# Mutating a minibinder against a bacterial bAvd-like protein

The target was a bAvd-like domain-containing protein from bacteria.

Target sequence: MASPNQYPLYEHWYKTMNWLLDRCDRMPKHLRFTVSGRMVTMSTDIAELLLEAIYSRDKLPKLQAINLQLEKLRLYCRLCKDRNYFTLTQYEYISREINEAGKMCGGWMKNHSAE

Starting binder sequence: MSREKKFGYTYEELRAIAREIAVEFAGSDDPEVLEKADKAAKEYWEMVDGLSEDPIEDLASDLLLELVARGISDEDKAKKDKIVADLRERLEEQ

Predicted complex (target, then binder):
Amino acid sequence: MASPNQYPLYEHWYKTMNWLLDRCDRMPKHLRFTVSGRMVTMSTDIAELLLEAIYSRDKLPKLQAINLQLEKLRLYCRLCKDRNYFTLTQYEYISREINEAGKMCGGWMKNHSAE
Amino acid sequence: MSREKKFGYTYEELRAIAREIAVEFAGSDDPEVLEKADKAAKEYWEMVDGLSEDPIEDLASDLLLELVARGISDEDKAKKDKIVADLRERLEEQ
């Protein structure tokens, strides 16, 4: 069985997750139970779902759950932009990386369903 | 000149810091490099005050995103870290 780091989506998400954690670590602690803490949890949940998908025979439920979590994370990132919690540069970067993860996830779902 | 401070700096101080980081990282003071530095400083000034506990690091991180198109390497990060460390040392000596 291939290890998780041999899956491009897993490697992509690991880098994206680390960036988001670093940014959230520099946010003030009072946001921990609202904005930053929820974004951290969503990002780690996606990483865990990717592991579950890798090791599952029926991957579709896990891949669908990842898509939903990506949508929820987009909501929080948009909130951070609209409230000026992120710079525009930070928002554009994280949005691009989330979109790329969604494309990879969608491609995986398409290939898995065709089997 | 604005006397308002955000994150412990006036706007002019943030702009100067951003330009120093960008020029040192790029190895050039070409207009494009300075424009990216000014953009980063302006965007940072628009962020809610206190939403970063490490504004120099956040500025440097944003500049890295602007100056390196895709695929920020470990070498890029190390170069940024060295520039930030040297800058902090000079600012504390002042």

All structures and binding outcomes described here were computational estimates, and none was measured.

Variant 1. Mutating the binder from D to K at position 62 made predicted affinity much lower. In the starting design, D62 on helix 3 hydrogen-bonded to target T87 and Q90 and lay against T89 and Q90. With lysine, the complex could not be modelled reliably. A longer, positive side chain that cannot accept hydrogen bonds probably suited this polar site poorly. The starting sequence remained the working design.

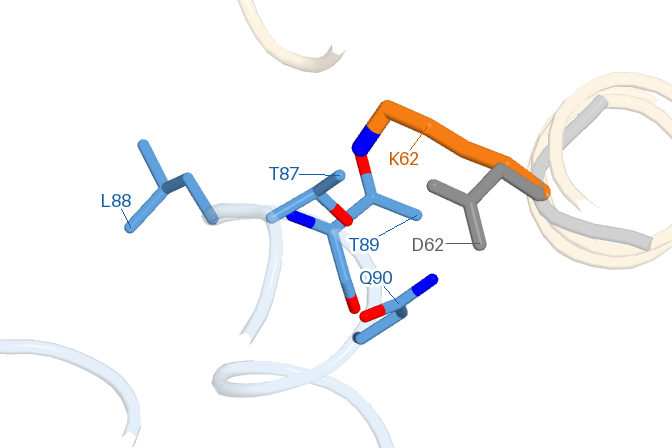
D to K at position 62, overlaid on the earlier pose, with the old side chain gray, the new one orange, and target T87, L88, T89 and Q90 blue. Throughout, dashed lines are the polar contacts of just the one model drawn; the text follows the consensus of the predictions, so the two can differ.

Variant 2. With E to R at position 43, predicted affinity fell steeply, and the mutation was dropped. From helix 2, E43 had rested on target T87 and hydrogen-bonded to both the backbone and side chain of T89. Arginine left the binder without a dependable placement, plausibly because it could not replace glutamate as a hydrogen-bond acceptor.

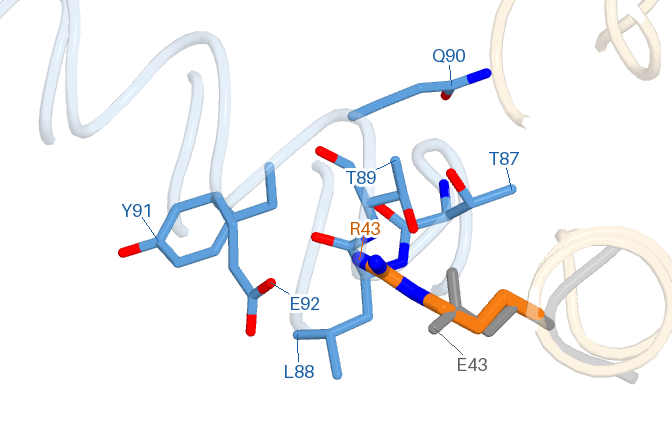
E to R at position 43, overlaid on the earlier pose beside target residues T87 through E92.

Variant 3. S to A at position 52 reduced predicted binding. This serine, in the loop between helices 2 and 3, only grazed target R26, and alanine only grazed P28. Nearby, however, binder L51 and E53 lost their backbone hydrogen bonds to target R23 and R26, respectively. Serine may have helped shape the loop, and it was retained.

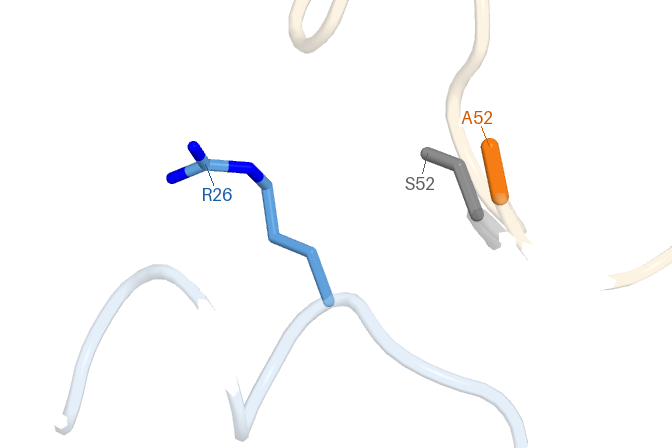
S to A at position 52, with target R26.

Variant 4. Predicted affinity was far lower after D to F at position 54. The loop aspartate had leaned on target R26, whereas phenylalanine found no consistent contact and the binder adopted a different pose. A bulky ring was presumably a poor substitute for a small acid beside arginine. D54 stayed.

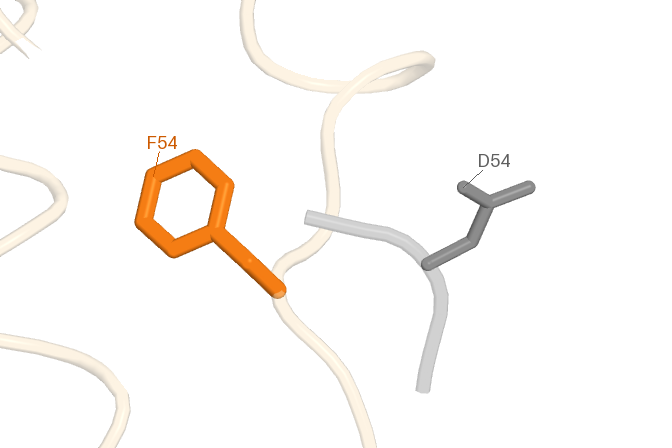
D to F at position 54, with the old binder overlaid on the new pose.

Variant 5. Shortening a loop side chain, E to D at position 53, lowered predicted affinity. E53 had shared a backbone hydrogen bond with target R26 and lain along R26, M27 and P28, while aspartate merely brushed R26. Binder L51, D54 and D58 also lost contacts with target R23 or R26. Keeping the charge was apparently not enough to keep the loop seated, and the variant was set aside.

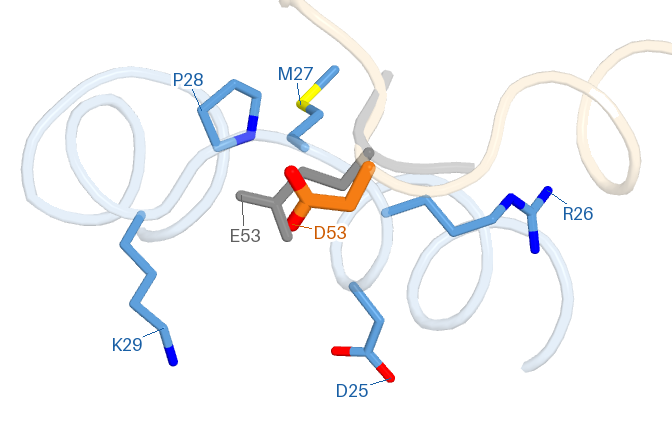
E to D at position 53, with target residues D25 through K29.

Variant 6. D to L at position 62 greatly reduced predicted binding and was not kept. No trustworthy model of the complex emerged. Leucine branches much as aspartate does, but its nonpolar side chain cannot hydrogen-bond to target T87 and Q90. This suggested that the trouble with lysine had gone beyond its positive charge.

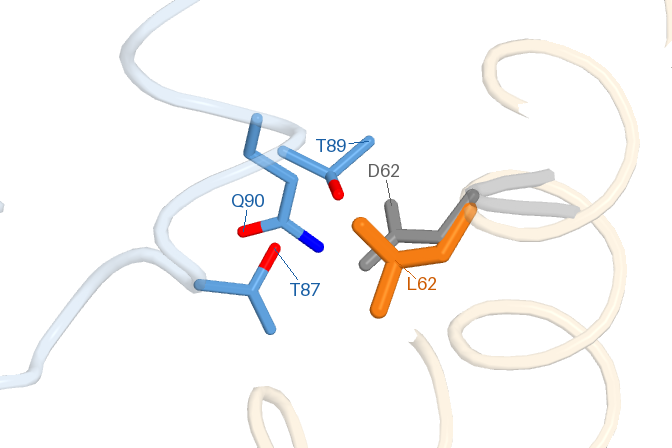
D to L at position 62, overlaid on the earlier pose beside target T87, T89 and Q90.

Variant 7. For S to E at position 52, predicted affinity was lower. Glutamate replaced a glancing contact with target R26 by a salt bridge to K29. As with alanine, though, the backbone hydrogen bonds of binder L51 and E53 disappeared, and here E53 also left target M27. The new charge pair seemingly did not repay the disturbance to the loop, so serine stayed.

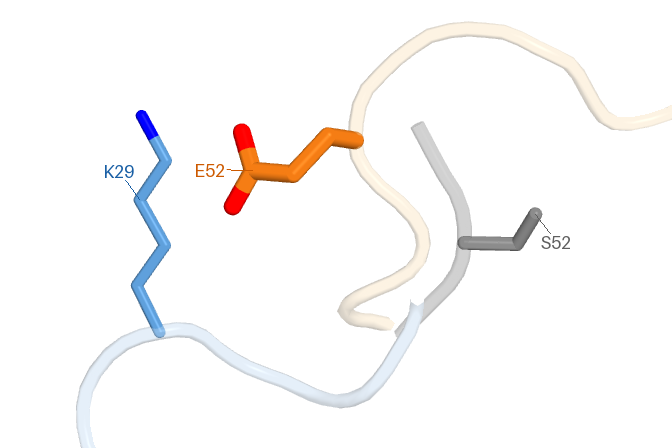
S to E at position 52 near target K29, with the old binder overlaid on the new pose.

Variant 8. Y to R at position 44 brought a large fall in predicted affinity and was discarded. The binder's placement became uncertain, although Y44 on helix 2 had made only faint contact with target T87. That contact did not explain the loss; the ring may have supported the binder's own fold.

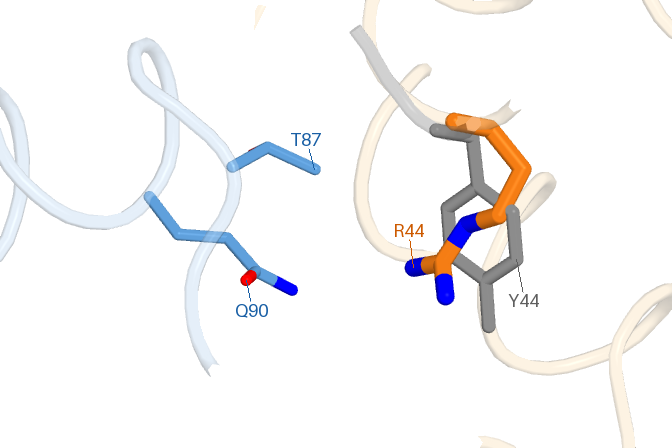
Y to R at position 44, with target T87 and Q90.

Variant 9. Predicted binding was strongly reduced by G to K at position 50. Both loop residues just skimmed target P28. Elsewhere, binder E53 lost target M27, while binder M47 reached target T87 and binder K77 formed a salt bridge with target D22. These changes hardly accounted for the outcome. Glycine, which was kept, perhaps allowed a backbone turn that lysine strained.

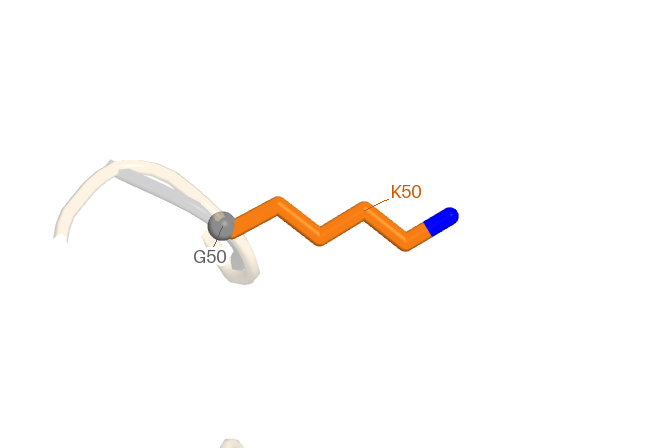
G to K at position 50 of the binder.

Variant 10. After E to D at position 43, predicted affinity fell. Aspartate still hydrogen-bonded to target T89 and now touched L88, but it gave up the bond to the T89 backbone and the contact with T87. Target E92 gained a salt bridge with binder K39 but also came close to the like-charged binder E66. Glutamate's extra reach appeared to matter, and the working design was left alone.

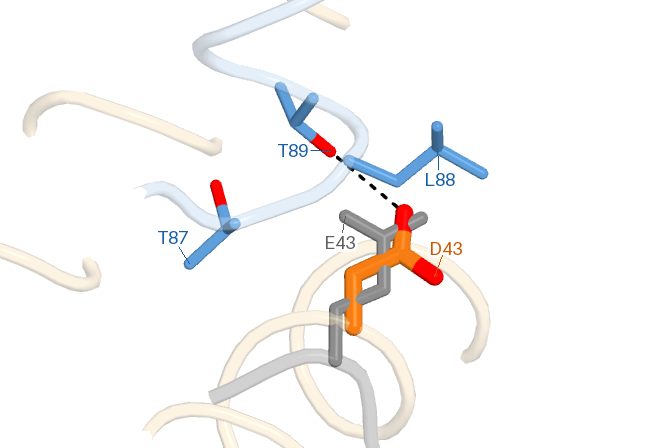
E to D at position 43, with target T87, L88 and T89.

Variant 11. After L to I at position 51, predicted affinity rose. Leucine had contacted target P28, L31 and Y85, with a hydrogen bond from its backbone to R23; isoleucine kept only P28 and Y85. Binder M47 gained contact with target T87, and binder D58 lost its packing against target R23. The contacts offered no clear explanation, though isoleucine, branching closer to the backbone, may have steadied the loop. This became the working design.

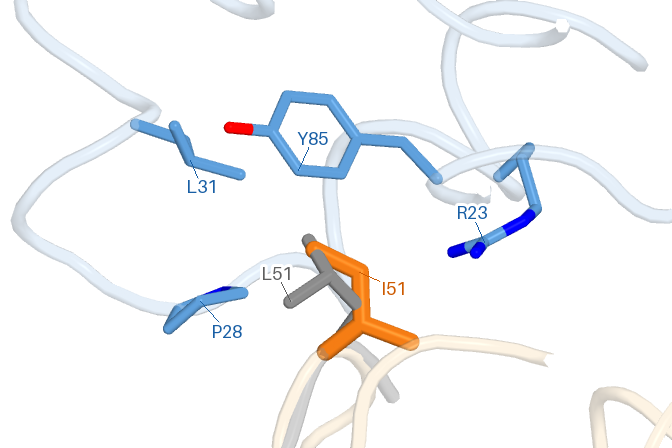
L to I at position 51, with target R23, P28, L31 and Y85.

Variant 12. Introduced alongside I51, D to Y at position 62 left predicted affinity far lower and was rejected. Where aspartate had hydrogen-bonded to target T87 and Q90, tyrosine yielded no credible bound arrangement. Its hydroxyl can form hydrogen bonds, but the large ring probably could not position it in this site.

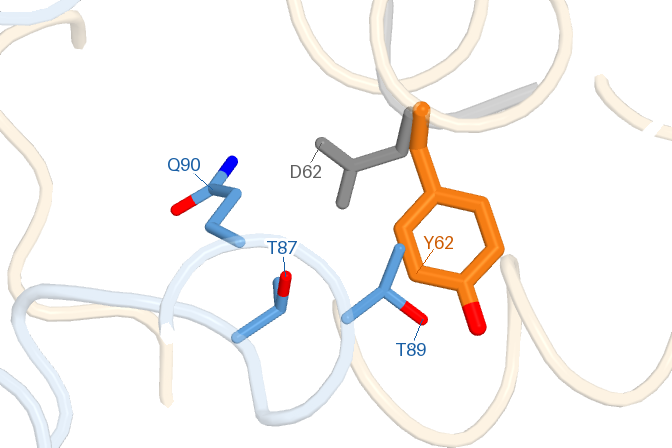
D to Y at position 62, overlaid on the earlier pose beside target T87, T89 and Q90.

Variant 13. E to A at position 53 left predicted binding essentially unchanged. Alanine lost glutamate's contacts with target M27 and P28 but preserved the backbone hydrogen bond to R26. Aspartate had lost that bond and fared worse in the starting design, so backbone placement seemed more important here than charge. The working design kept E53.

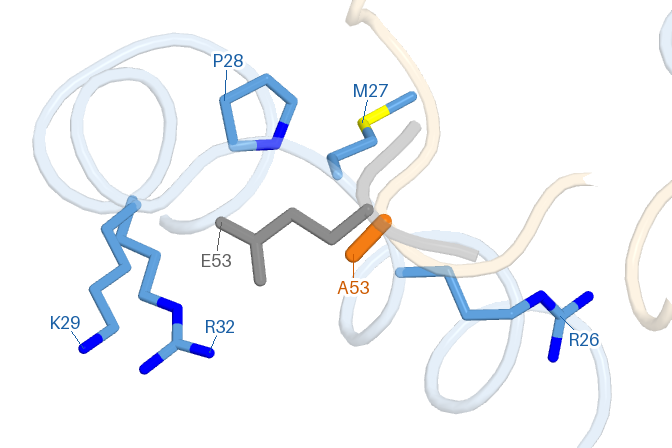
E to A at position 53, with target R26, M27, P28, K29 and R32.

Variant 14. Predicted affinity fell sharply with D to H at position 62, and no reliable pose was found. Although histidine can accept a hydrogen bond, its larger, mostly neutral ring probably could not reproduce aspartate's pairing with target T87 and Q90. The mutation was not carried forward.

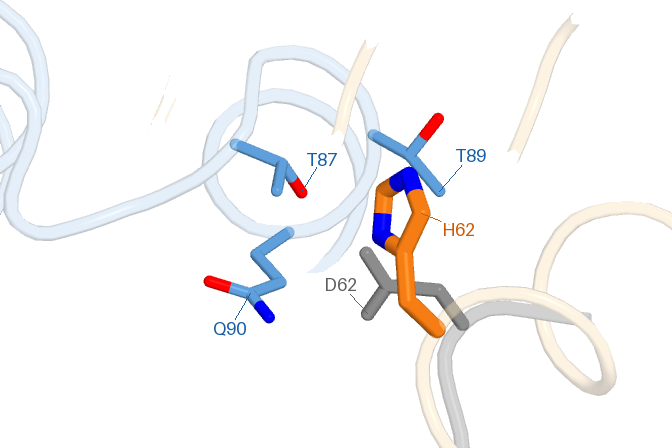
D to H at position 62, overlaid on the earlier pose beside target T87, T89 and Q90.

Variant 15. S to L at position 52 gave much lower predicted affinity. Serine had lightly touched target R26 and P28, and leucine brushed only R26. Binder M47, V48 and D54 lost contact with target F86, Y85 and R26, respectively. Like alanine and glutamate, leucine seemed to unsettle its neighbors, and serine was again retained.

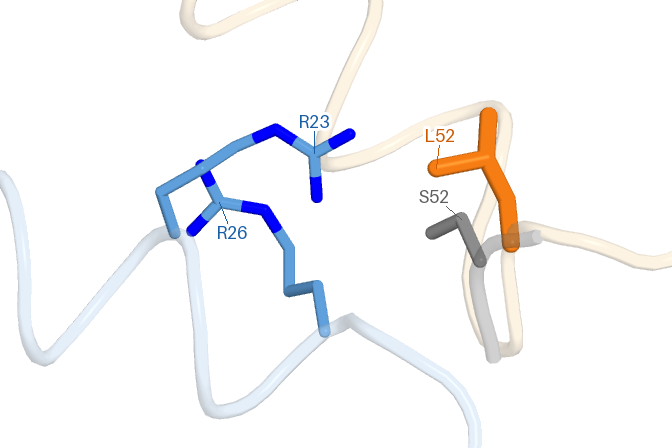
S to L at position 52, with target R23 and R26.

Variant 16. With D to N at position 62, predicted binding was greatly reduced. Asparagine hydrogen-bonded to target T87 but no longer to Q90. The pose shifted, separating binder M47 from target Y85 and F86 and breaking the bond from binder K39 to target T89. Since asparagine nearly matches aspartate in size, the site appeared to need the carboxylate itself, with its charge and paired acceptor oxygens. D62 stayed.

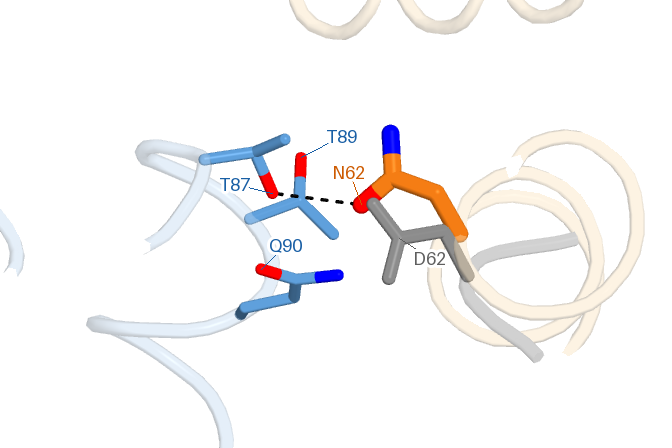
D to N at position 62, with target T87, T89 and Q90.

Variant 17. E to R at position 57 caused a steep fall in predicted affinity and was dropped. E57 on helix 3 had sat against target R26, and with arginine the binder could not be placed with confidence. Repulsion between the two positive side chains was a likely cause.

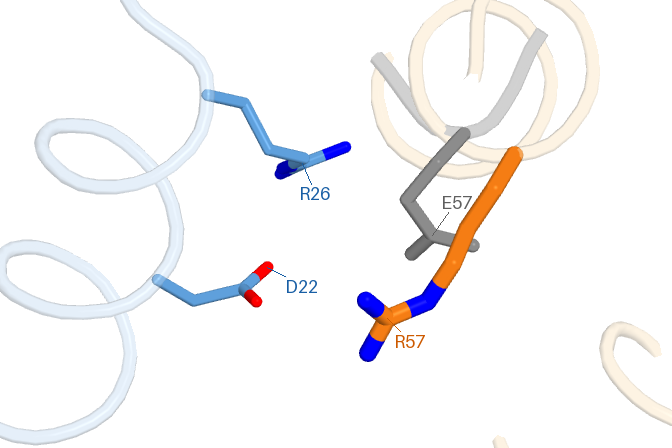
E to R at position 57, with target D22 and R26.

Variant 18. E to L at position 66 improved predicted binding. On helix 3, leucine kept glutamate's contact with target T89 without its hydrogen bond. Binder K39 also lost its bond to that threonine, while binder E43 and E53 gained packing against target L88 and R26, respectively. Leucine may have suited the threonine's methyl group, or removed an unfavorable charge near target E92. The mutation joined the working design.

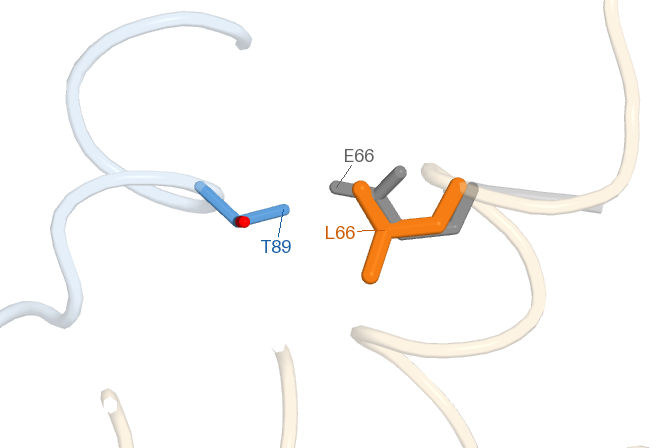
E to L at position 66, with target T89.

The best design combined L to I at position 51 with E to L at position 66. Its predicted affinity was much higher than that of the starting binder, and its interface was modelled with confidence.

Final binder sequence: MSREKKFGYTYEELRAIAREIAVEFAGSDDPEVLEKADKAAKEYWEMVDGISEDPIEDLASDLLLLLVARGISDEDKAKKDKIVADLRERLEEQ

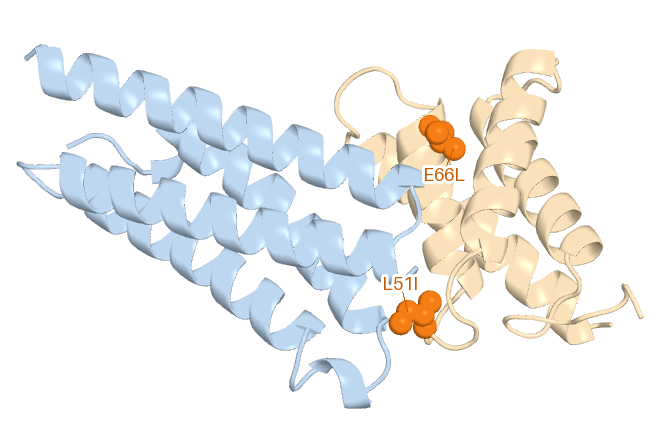
The final complex, with the target pale blue, the binder pale orange, and side chains that differ from the start as orange spheres.

Against target T87, T89 and Q90, the predictions favored two precisely placed binder acids: glutamate at 43, for its reach, and aspartate at 62, where every replacement tried was very costly. Around target R23 and R26, they favored an acidic patch of binder D54, E57 and D58, although the salt-bridging D58 was never mutated.

Nonpolar side chains were preferred alongside these polar sites: isoleucine at 51 against target Y85, and leucine at 66 against target T89. Binder M47, V48 and L65 supplied further packing but went untested. In the loop, the predictions favored keeping G50, S52 and the backbone hydrogen bond from position 53, where glutamate or alanine served but aspartate did not. They argued against positive residues at 43, 44, 50, 57 and 62, and against bulky nonpolar ones at 52 and 54.